# Designing a nanobody against an Asgard flavodoxin-like protein

The target is a flavodoxin-like domain-containing protein from the Asgard group, and the sequence used may be one domain of it.

Target sequence: MKVAVVYESTRGRTKAMAEAIYESVISTGAECVIFDAREFPGIDDICALALGSSTRMKRTLPMVKRLLSELPALNGLPAAAFGSYGWSGEAPDEIADRLKDLGASLIEGKPIKAKDYPSDSILDECRALGTKLASRCQ

The site comprises a helix, the loop and strand that follow it, and nearby residues from both ends of the chain.

Starting nanobody: EVQLVESGGGLVQPGGSLTLSCAASGFTEIILLMAWYRQAPGKKRELVAGVTYSGYTNYMDSVKGRFTISRDNAKNSVYLQMNSLRAEDTAVYYCAAVVGRYRNIRYWGQGTLVTVSS

Predicted starting complex, target first:
């Protein structure tokens, strides 16, 4: 089973956060896959999920919204939300709320958010999240 | 044809040092992770250290501060500097390489023996 990192990004900022999570997971020797949300095949054979979106016009980006509407009950699946923003960061909160409603077990108390391009400190938070997610696939 | 060739194993006294090297050849895509695993008799193979293409490292707790992993992306080579060696470090050490963002395809070397003994 593998950790999945799934994201939608417009300017590469949320993608940078996703890459940091991904890189941390693989550094542990755990299996990890990374997808743009429109290409994600589903949660079969997934032991943890990180789902991220940039915030645009105070909303989650369309492909992550569609993915969330199509997900089955998550039955305690370890999960976390993340994303970048320019003005306000509603998308990661919306994602976390929806994952919880679907029955996911949220790993972090709050989503990881980056104003504009993620700082080194924010990327380190993303890497710490990756290590936590990897521990759930053991 | 993909190959991982380890070198640098041998017999060393407690407190001594060794450098393990692994050269990867035949890979047509970026190697996402280069790592060292080890397996002692009667034990499961375990990750010792890993380093990603961007240089992010991870170490097992028992080797932190004693072992240093590094890689040379131009040569597709990974190195493990092992200092302050202990009897419990005795194992066969395996080089591993991971490729494929959608599928984590893992390749293994044949292993190199490290013996720490008086």
């Amino acid at each position: 089973m593998k950790v999945a990192v799934v994201y939608e990004s417009t300017r590469g900022r949320t993608k940078a956060m996703a890459e940091a999570i991904y890189e941390s997971v693989i550094s542990t020797g755990a299996e990890c896959v990374i997808f743009d949300a429109r290409e994600f095949p589903g949660i079969d054979d997934i032991c943890a999920l990180a789902l991220g979106s940039s915030t645009r016009m105070k909303r989650t980006l369309p492909m992550v919204k569609r993915l969330l509407s199509e997900l089955p009950a998550l039955n305690g699946l370890p999960a976390a939300a993340f994303g970048s923003y320019g003005w306000s960061g509603e998308a990661p909160d919306e994602i976390a709320d929806r994952l919880k409603d679907l029955g996911a077990s949220l790993i972090e108390g709050k989503p990881i958010k980056a104003k504009d391009y993620p700082s080194d400190s924010i990327l380190d938070e993303c890497r710490a999240l990756g290590t936590k997610l990897a521990s759930r696939c053991q | 044809e993909v190959q991982l060739v380890e070198s640098g194993g041998g017999l060393v006294q407690p407190g001594g040092s060794l450098t393990l090297s692994c050269a990867a050849s035949g890979f047509t895509e970026i190697i996402l992770l280069m790592a060292w695993y080890r397996q002692a008799p009667g034990k499961k193979r375990e990750l010792v250290a890993g380093v990603t293409y961007s240089g992010y490292t991870n170490y097992m707790d028992s080797v932190k501060g004693r072992f240093t992993i590094s890689r040379d992306n131009a040569k597709n080579s990974v190195y493990l500097q092992m200092n302050s060696l202990r009897a419990e470090d005795t194992a066969v050490y395996y080089c591993a390489a991971v490729v494929g963002r959608y599928r984590n395809i893992r390749y293994w070397g044949q292993g190199t023996l490290v013996t720490v003994s008086s």

Numbering runs sequentially along each chain, with no antibody scheme applied. All structures and outcomes here come from a model that predicts structure, and none has been tested experimentally. Each variant is compared with the current lead, the best design so far, beginning with the starting nanobody.

## R to E at position 101

Binder R101, in CDR3, forms a salt bridge with target E19. What happens when its charge is reversed?

The substitution is computed to be unfavorable and is dropped. E101 rests against target I34, but the bridge is gone, and the two acids probably repel.

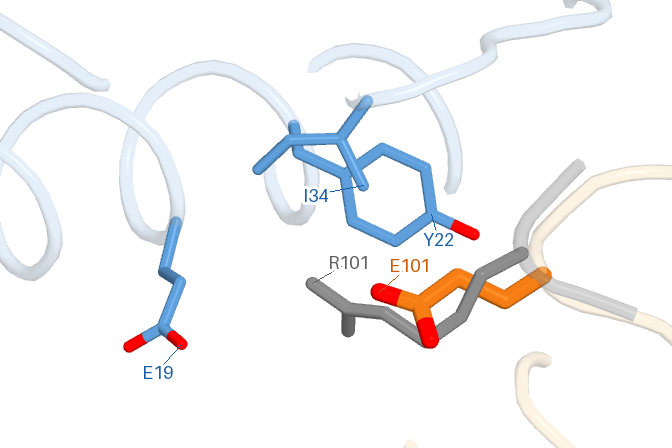
R to E at position 101, with the old side chain in gray, the new in orange, and target E19, Y22 and I34 in blue. These views use one predicted model apiece and draw its polar contacts as dashes; a bond that most other predictions lack is treated as absent in the text.

## N to L at position 104

In CDR3, N104 contacts target E31 and hydrogen bonds to the backbone of target C32. How does a nonpolar residue of similar size fare?

Leucine is computed to be strongly unfavorable, so N104 stays. The model cannot place this nanobody reliably, perhaps because leucine gives up the hydrogen bond without enough packing in return.

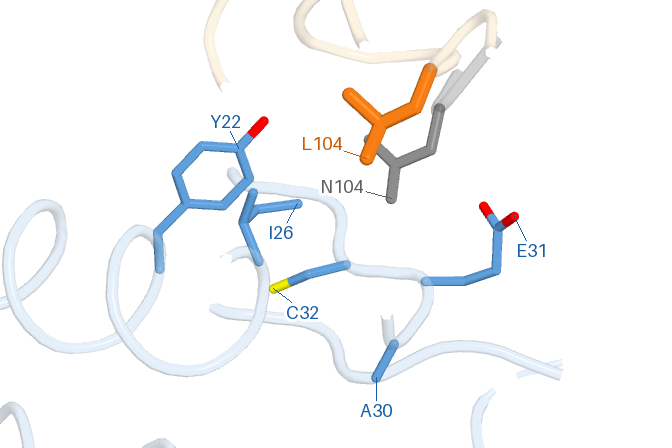
N to L at position 104, near target Y22, I26, A30, E31 and C32.

## L to F at position 32

L32 in CDR1 only grazes target Y22 and I26. What does an aromatic ring do here?

Computed to be strongly unfavorable, the variant is set aside. No dependable binding geometry emerges, and the bulkier ring may disturb the surrounding loops.

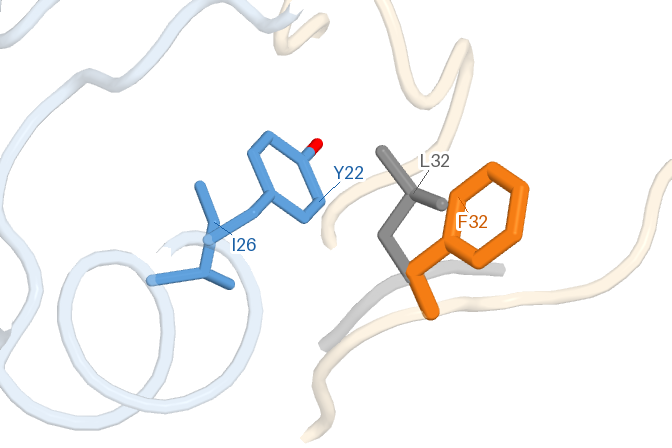
L to F at position 32, beside target Y22 and I26.

## T to V at position 52

T52 in CDR2 hydrogen bonds to target E23 and lies against both it and target S27. What follows when a methyl replaces its hydroxyl?

This substitution is computed to be favorable and enters the current lead. V52 contacts target E23, I26 and S27, while binder Y56 loses touch with E23. Nonpolar packing against I26 plausibly outweighs the lost hydrogen bond.

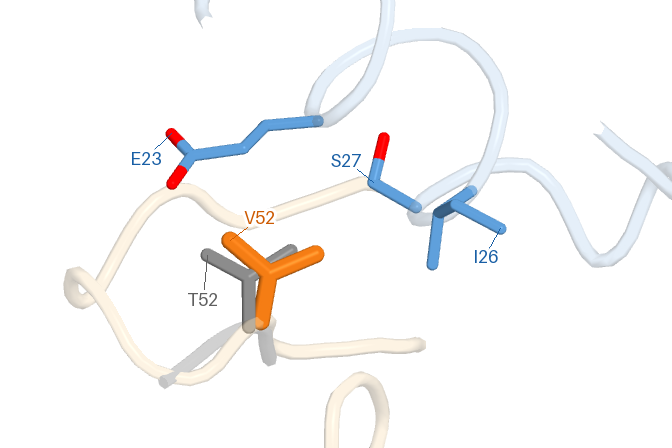
T to V at position 52, with target E23, I26 and S27.

## V to H at position 52

Binder V52 now sits against target E23, I26 and S27. How does histidine compare?

It is computed to be highly unfavorable, and valine is kept. The complex becomes uncertain, suggesting that a larger, polar ring fits poorly against the helix.

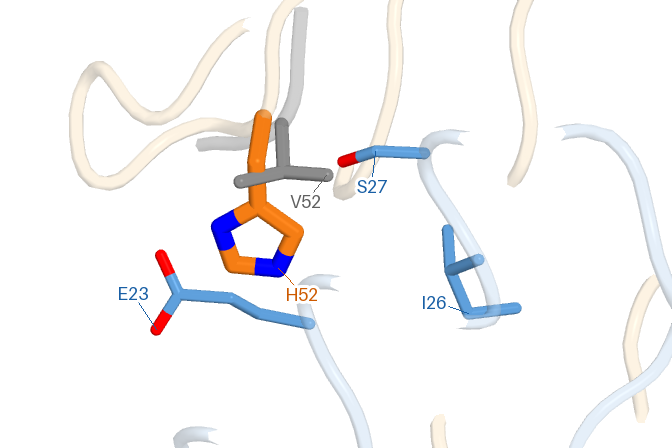
V to H at position 52, with target E23, I26 and S27.

## Y to T at position 102

Y102 in CDR3 leans on target F35. What comes of trading its ring for a small, branched side chain?

The trade is computed to be favorable and is carried forward. T102 still meets F35, and binder R101 gains packing and a backbone-to-backbone hydrogen bond with target I34. Binder N58 picks up a hydrogen bond to the backbone of target S27 but loses contact with target T28. The smaller residue may let CDR3 settle along the strand.

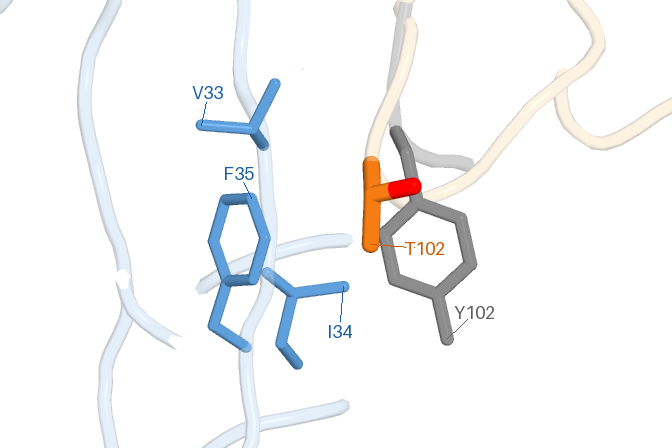
Y to T at position 102, alongside target V33, I34 and F35.

## G to V at position 50

G50 in CDR2 scarcely reaches target S27. What is the effect of adding a side chain?

The effect is computed to be strongly unfavorable, so glycine remains. V50 does press against S27, but binder Y56 loses contact with target S24, suggesting that the added bulk shifts CDR2.

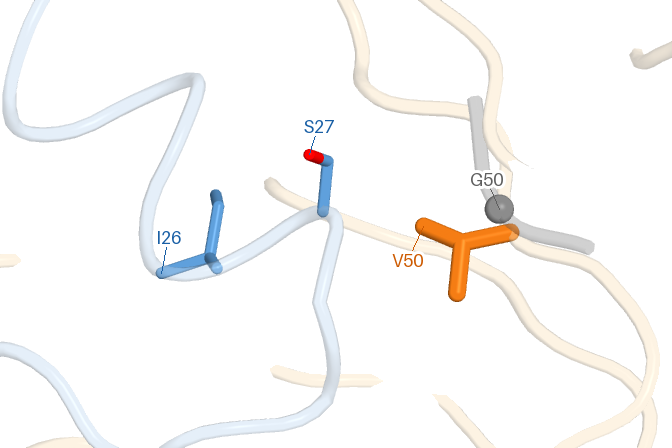
G to V at position 50, near target I26 and S27.

## S to K at position 54

S54 in CDR2 hydrogen bonds to target E23. How does a long, positive side chain fare by this acidic stretch?

The change is computed to be about neutral, and the current lead stands. K54 forms a salt bridge with target E19 in place of the bond to E23, apparently an even exchange.

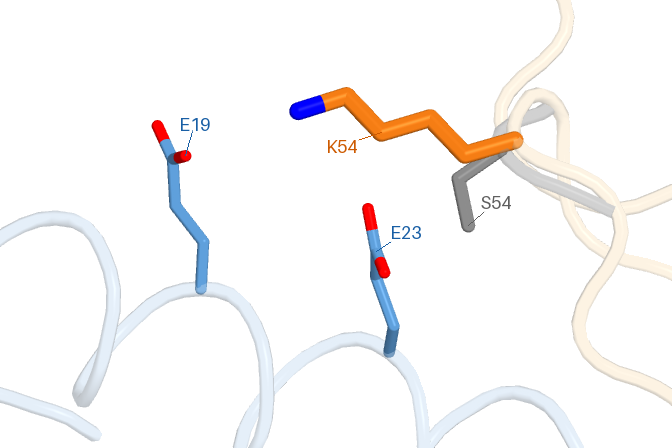
S to K at position 54, with target E19 and E23.

## N to F at position 104

In the current lead, N104 contacts target K2 and E31. What happens with phenylalanine?

Phenylalanine is computed to be favorable and is retained. It leaves K2 and lies against target I26, A30 and E31. Its broad ring probably covers the nonpolar surface between helix and strand in a way leucine cannot.

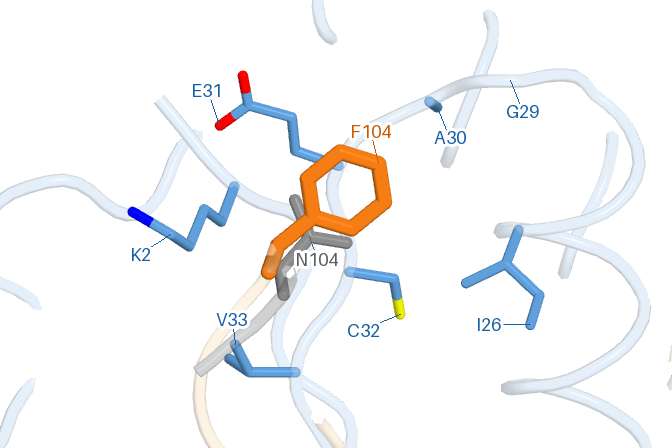
N to F at position 104, among target residues including K2, I26, A30 and E31.

## R to N at position 106

R106 in CDR3 hydrogen bonds to the backbone of target G29. What does a shorter, uncharged residue change?

The computed outcome is much the same, and R106 stays. N106 makes no lasting target contact, and binder V52 loses touch with target S27, so the bond to G29 seems to contribute little.

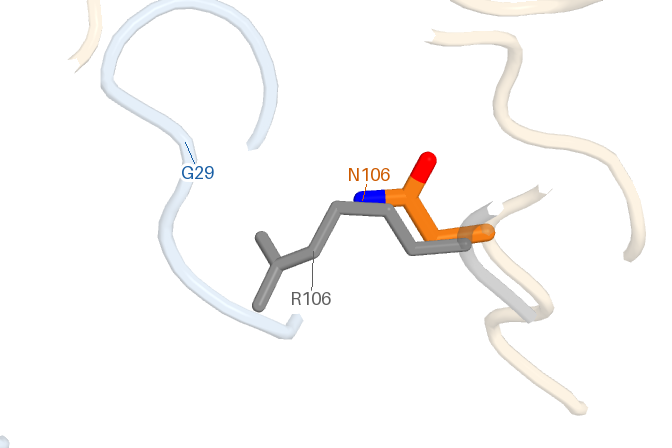
R to N at position 106, near target G29.

## R to D at position 101

Binder R101 now pairs with target E19 and holds target I34 through packing and a backbone hydrogen bond. How does aspartate do?

Aspartate is computed to be strongly unfavorable and is discarded. D101 loses these interactions and merely brushes target Y22, C32 and V33. It likely lacks both the reach and the charge this spot calls for.

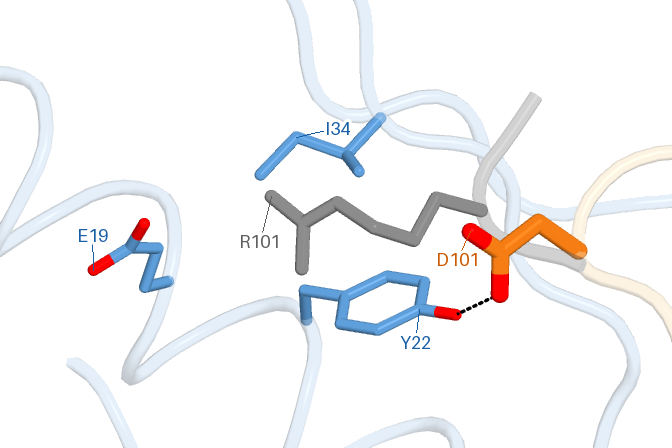
R to D at position 101, with target E19, Y22 and I34.

## N to Y at position 58

N58 in CDR2 rests on target S27. What results from installing tyrosine?

The result is computed to be very unfavorable, leaving N58 in place. The model finds no trustworthy arrangement, possibly because the ring crowds the end of the target helix.

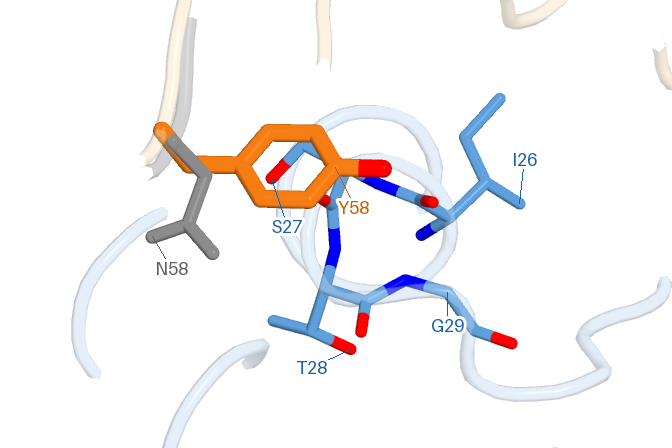
N to Y at position 58, overlaid on the earlier design's pose, with target I26, S27, T28 and G29.

## F to L at position 104

Binder F104 covers target I26, A30 and E31. How does a smaller hydrophobic residue compare?

Leucine is computed to be strongly unfavorable, so the ring stays. L104 only skims target I26, E31 and C32. Although binder L33 gains contact with target S27, binder R101 loses its hold on target E19 and I34, suggesting that the ring helps position CDR3.

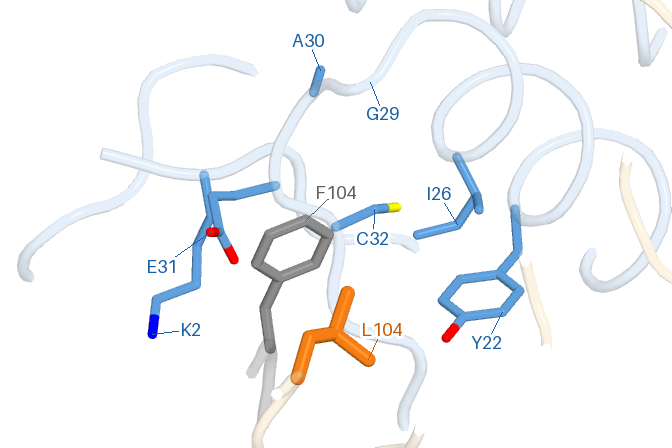
F to L at position 104, among target residues including I26, A30, E31 and C32.

## L to E at position 32

Binder L32 still makes only glancing contact with target Y22 and I26. What does a negative charge do there?

Computed to be favorable, this variant becomes the current lead. E32 touches those residues just as lightly, while binder R101 gains packing against Y22. Glutamate might help orient the arginine, but its own target contacts do not explain the gain.

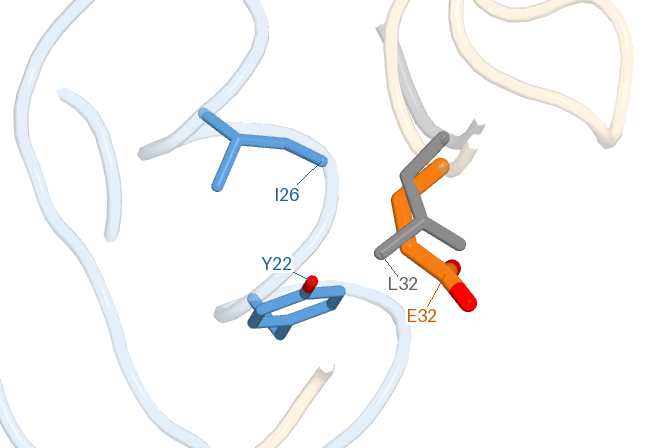
L to E at position 32, beside target Y22 and I26.

## F to L at position 104, with binder E32 present

Binder F104 still lies against target I26, A30 and E31. How does leucine fare in this background?

The substitution is computed to be unfavorable, and F104 is kept. L104 contacts target E31, C32 and V33, which apparently does not make up for leaving I26 and A30.

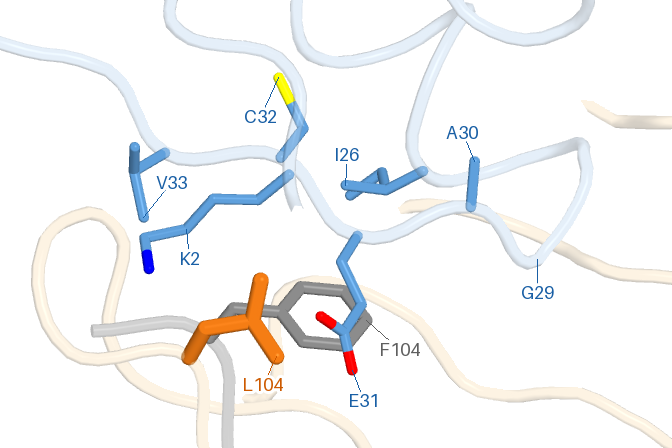
F to L at position 104, with target residues including I26, A30, E31, C32 and V33.

## R to F at position 101

Binder R101 bridges to target E19, contacts target Y22 and I34, and shares a backbone hydrogen bond with I34. What happens with an aromatic replacement?

The replacement is computed to be strongly unfavorable and is not adopted. F101 preserves the packing and the backbone bond, which points to the missing salt bridge as the cost.

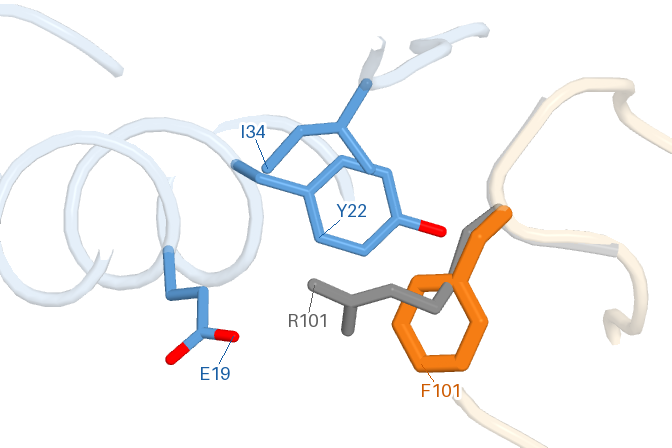
R to F at position 101, with target E19, Y22 and I34.

## R to W at position 101

Binder R101 has the same links to target E19, Y22 and I34. How does the larger ring system of tryptophan compare?

Tryptophan is computed to be unfavorable, so arginine remains. W101 lies against those residues and keeps the backbone bond. Target Y22 also gains packing from binder E32 and a hydrogen bond from the backbone of binder G100. These additions may partly offset the lost salt bridge.

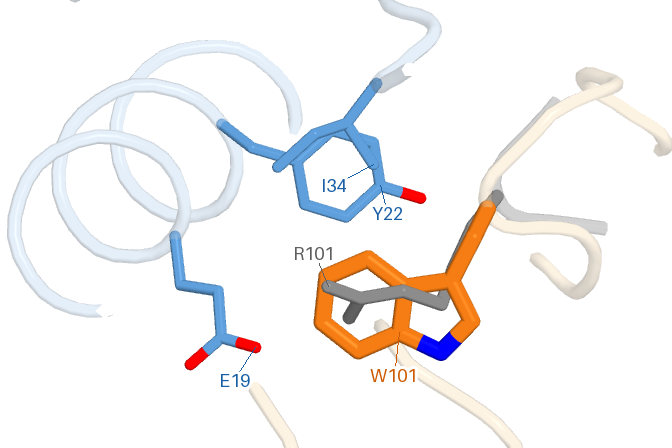
R to W at position 101, with target E19, Y22 and I34.

## The resulting design

The best design carries L to E at position 32, T to V at position 52, Y to T at position 102 and N to F at position 104. Together they are computed to be strongly favorable relative to the start, and the interface is predicted with confidence.

Final nanobody: EVQLVESGGGLVQPGGSLTLSCAASGFTEIIELMAWYRQAPGKKRELVAGVVYSGYTNYMDSVKGRFTISRDNAKNSVYLQMNSLRAEDTAVYYCAAVVGRTRFIRYWGQGTLVTVSS

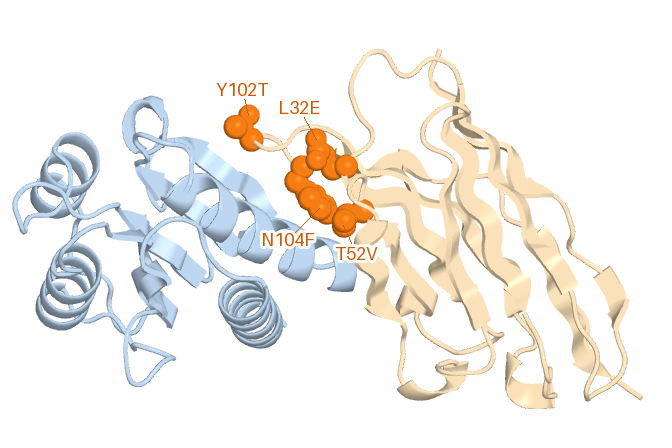
The whole final complex, with the target pale blue, the binder pale orange and side chains that differ from the start as orange spheres.

## What this target wants from a binder

In CDR3, the predictions favor arginine at position 101, pairing with target E19 while lying along target Y22 and I34. They prefer a small threonine to tyrosine at 102, beside target F35, and an aromatic ring at 104, over target I26, A30 and E31.

Against the helix, they favor compact CDR2 residues: glycine at 50, nonpolar valine at 52 and asparagine at 58. Binder L33, L47 and Y56 add packing, though no variant probes them. Glutamate is preferred at binder position 32, while 54 and 106 each tolerate the polar alternative tried.

The predictions argue against acidic or aromatic residues at binder position 101, leucine at 104, phenylalanine at 32, and extra bulk at 50, 52 or 58.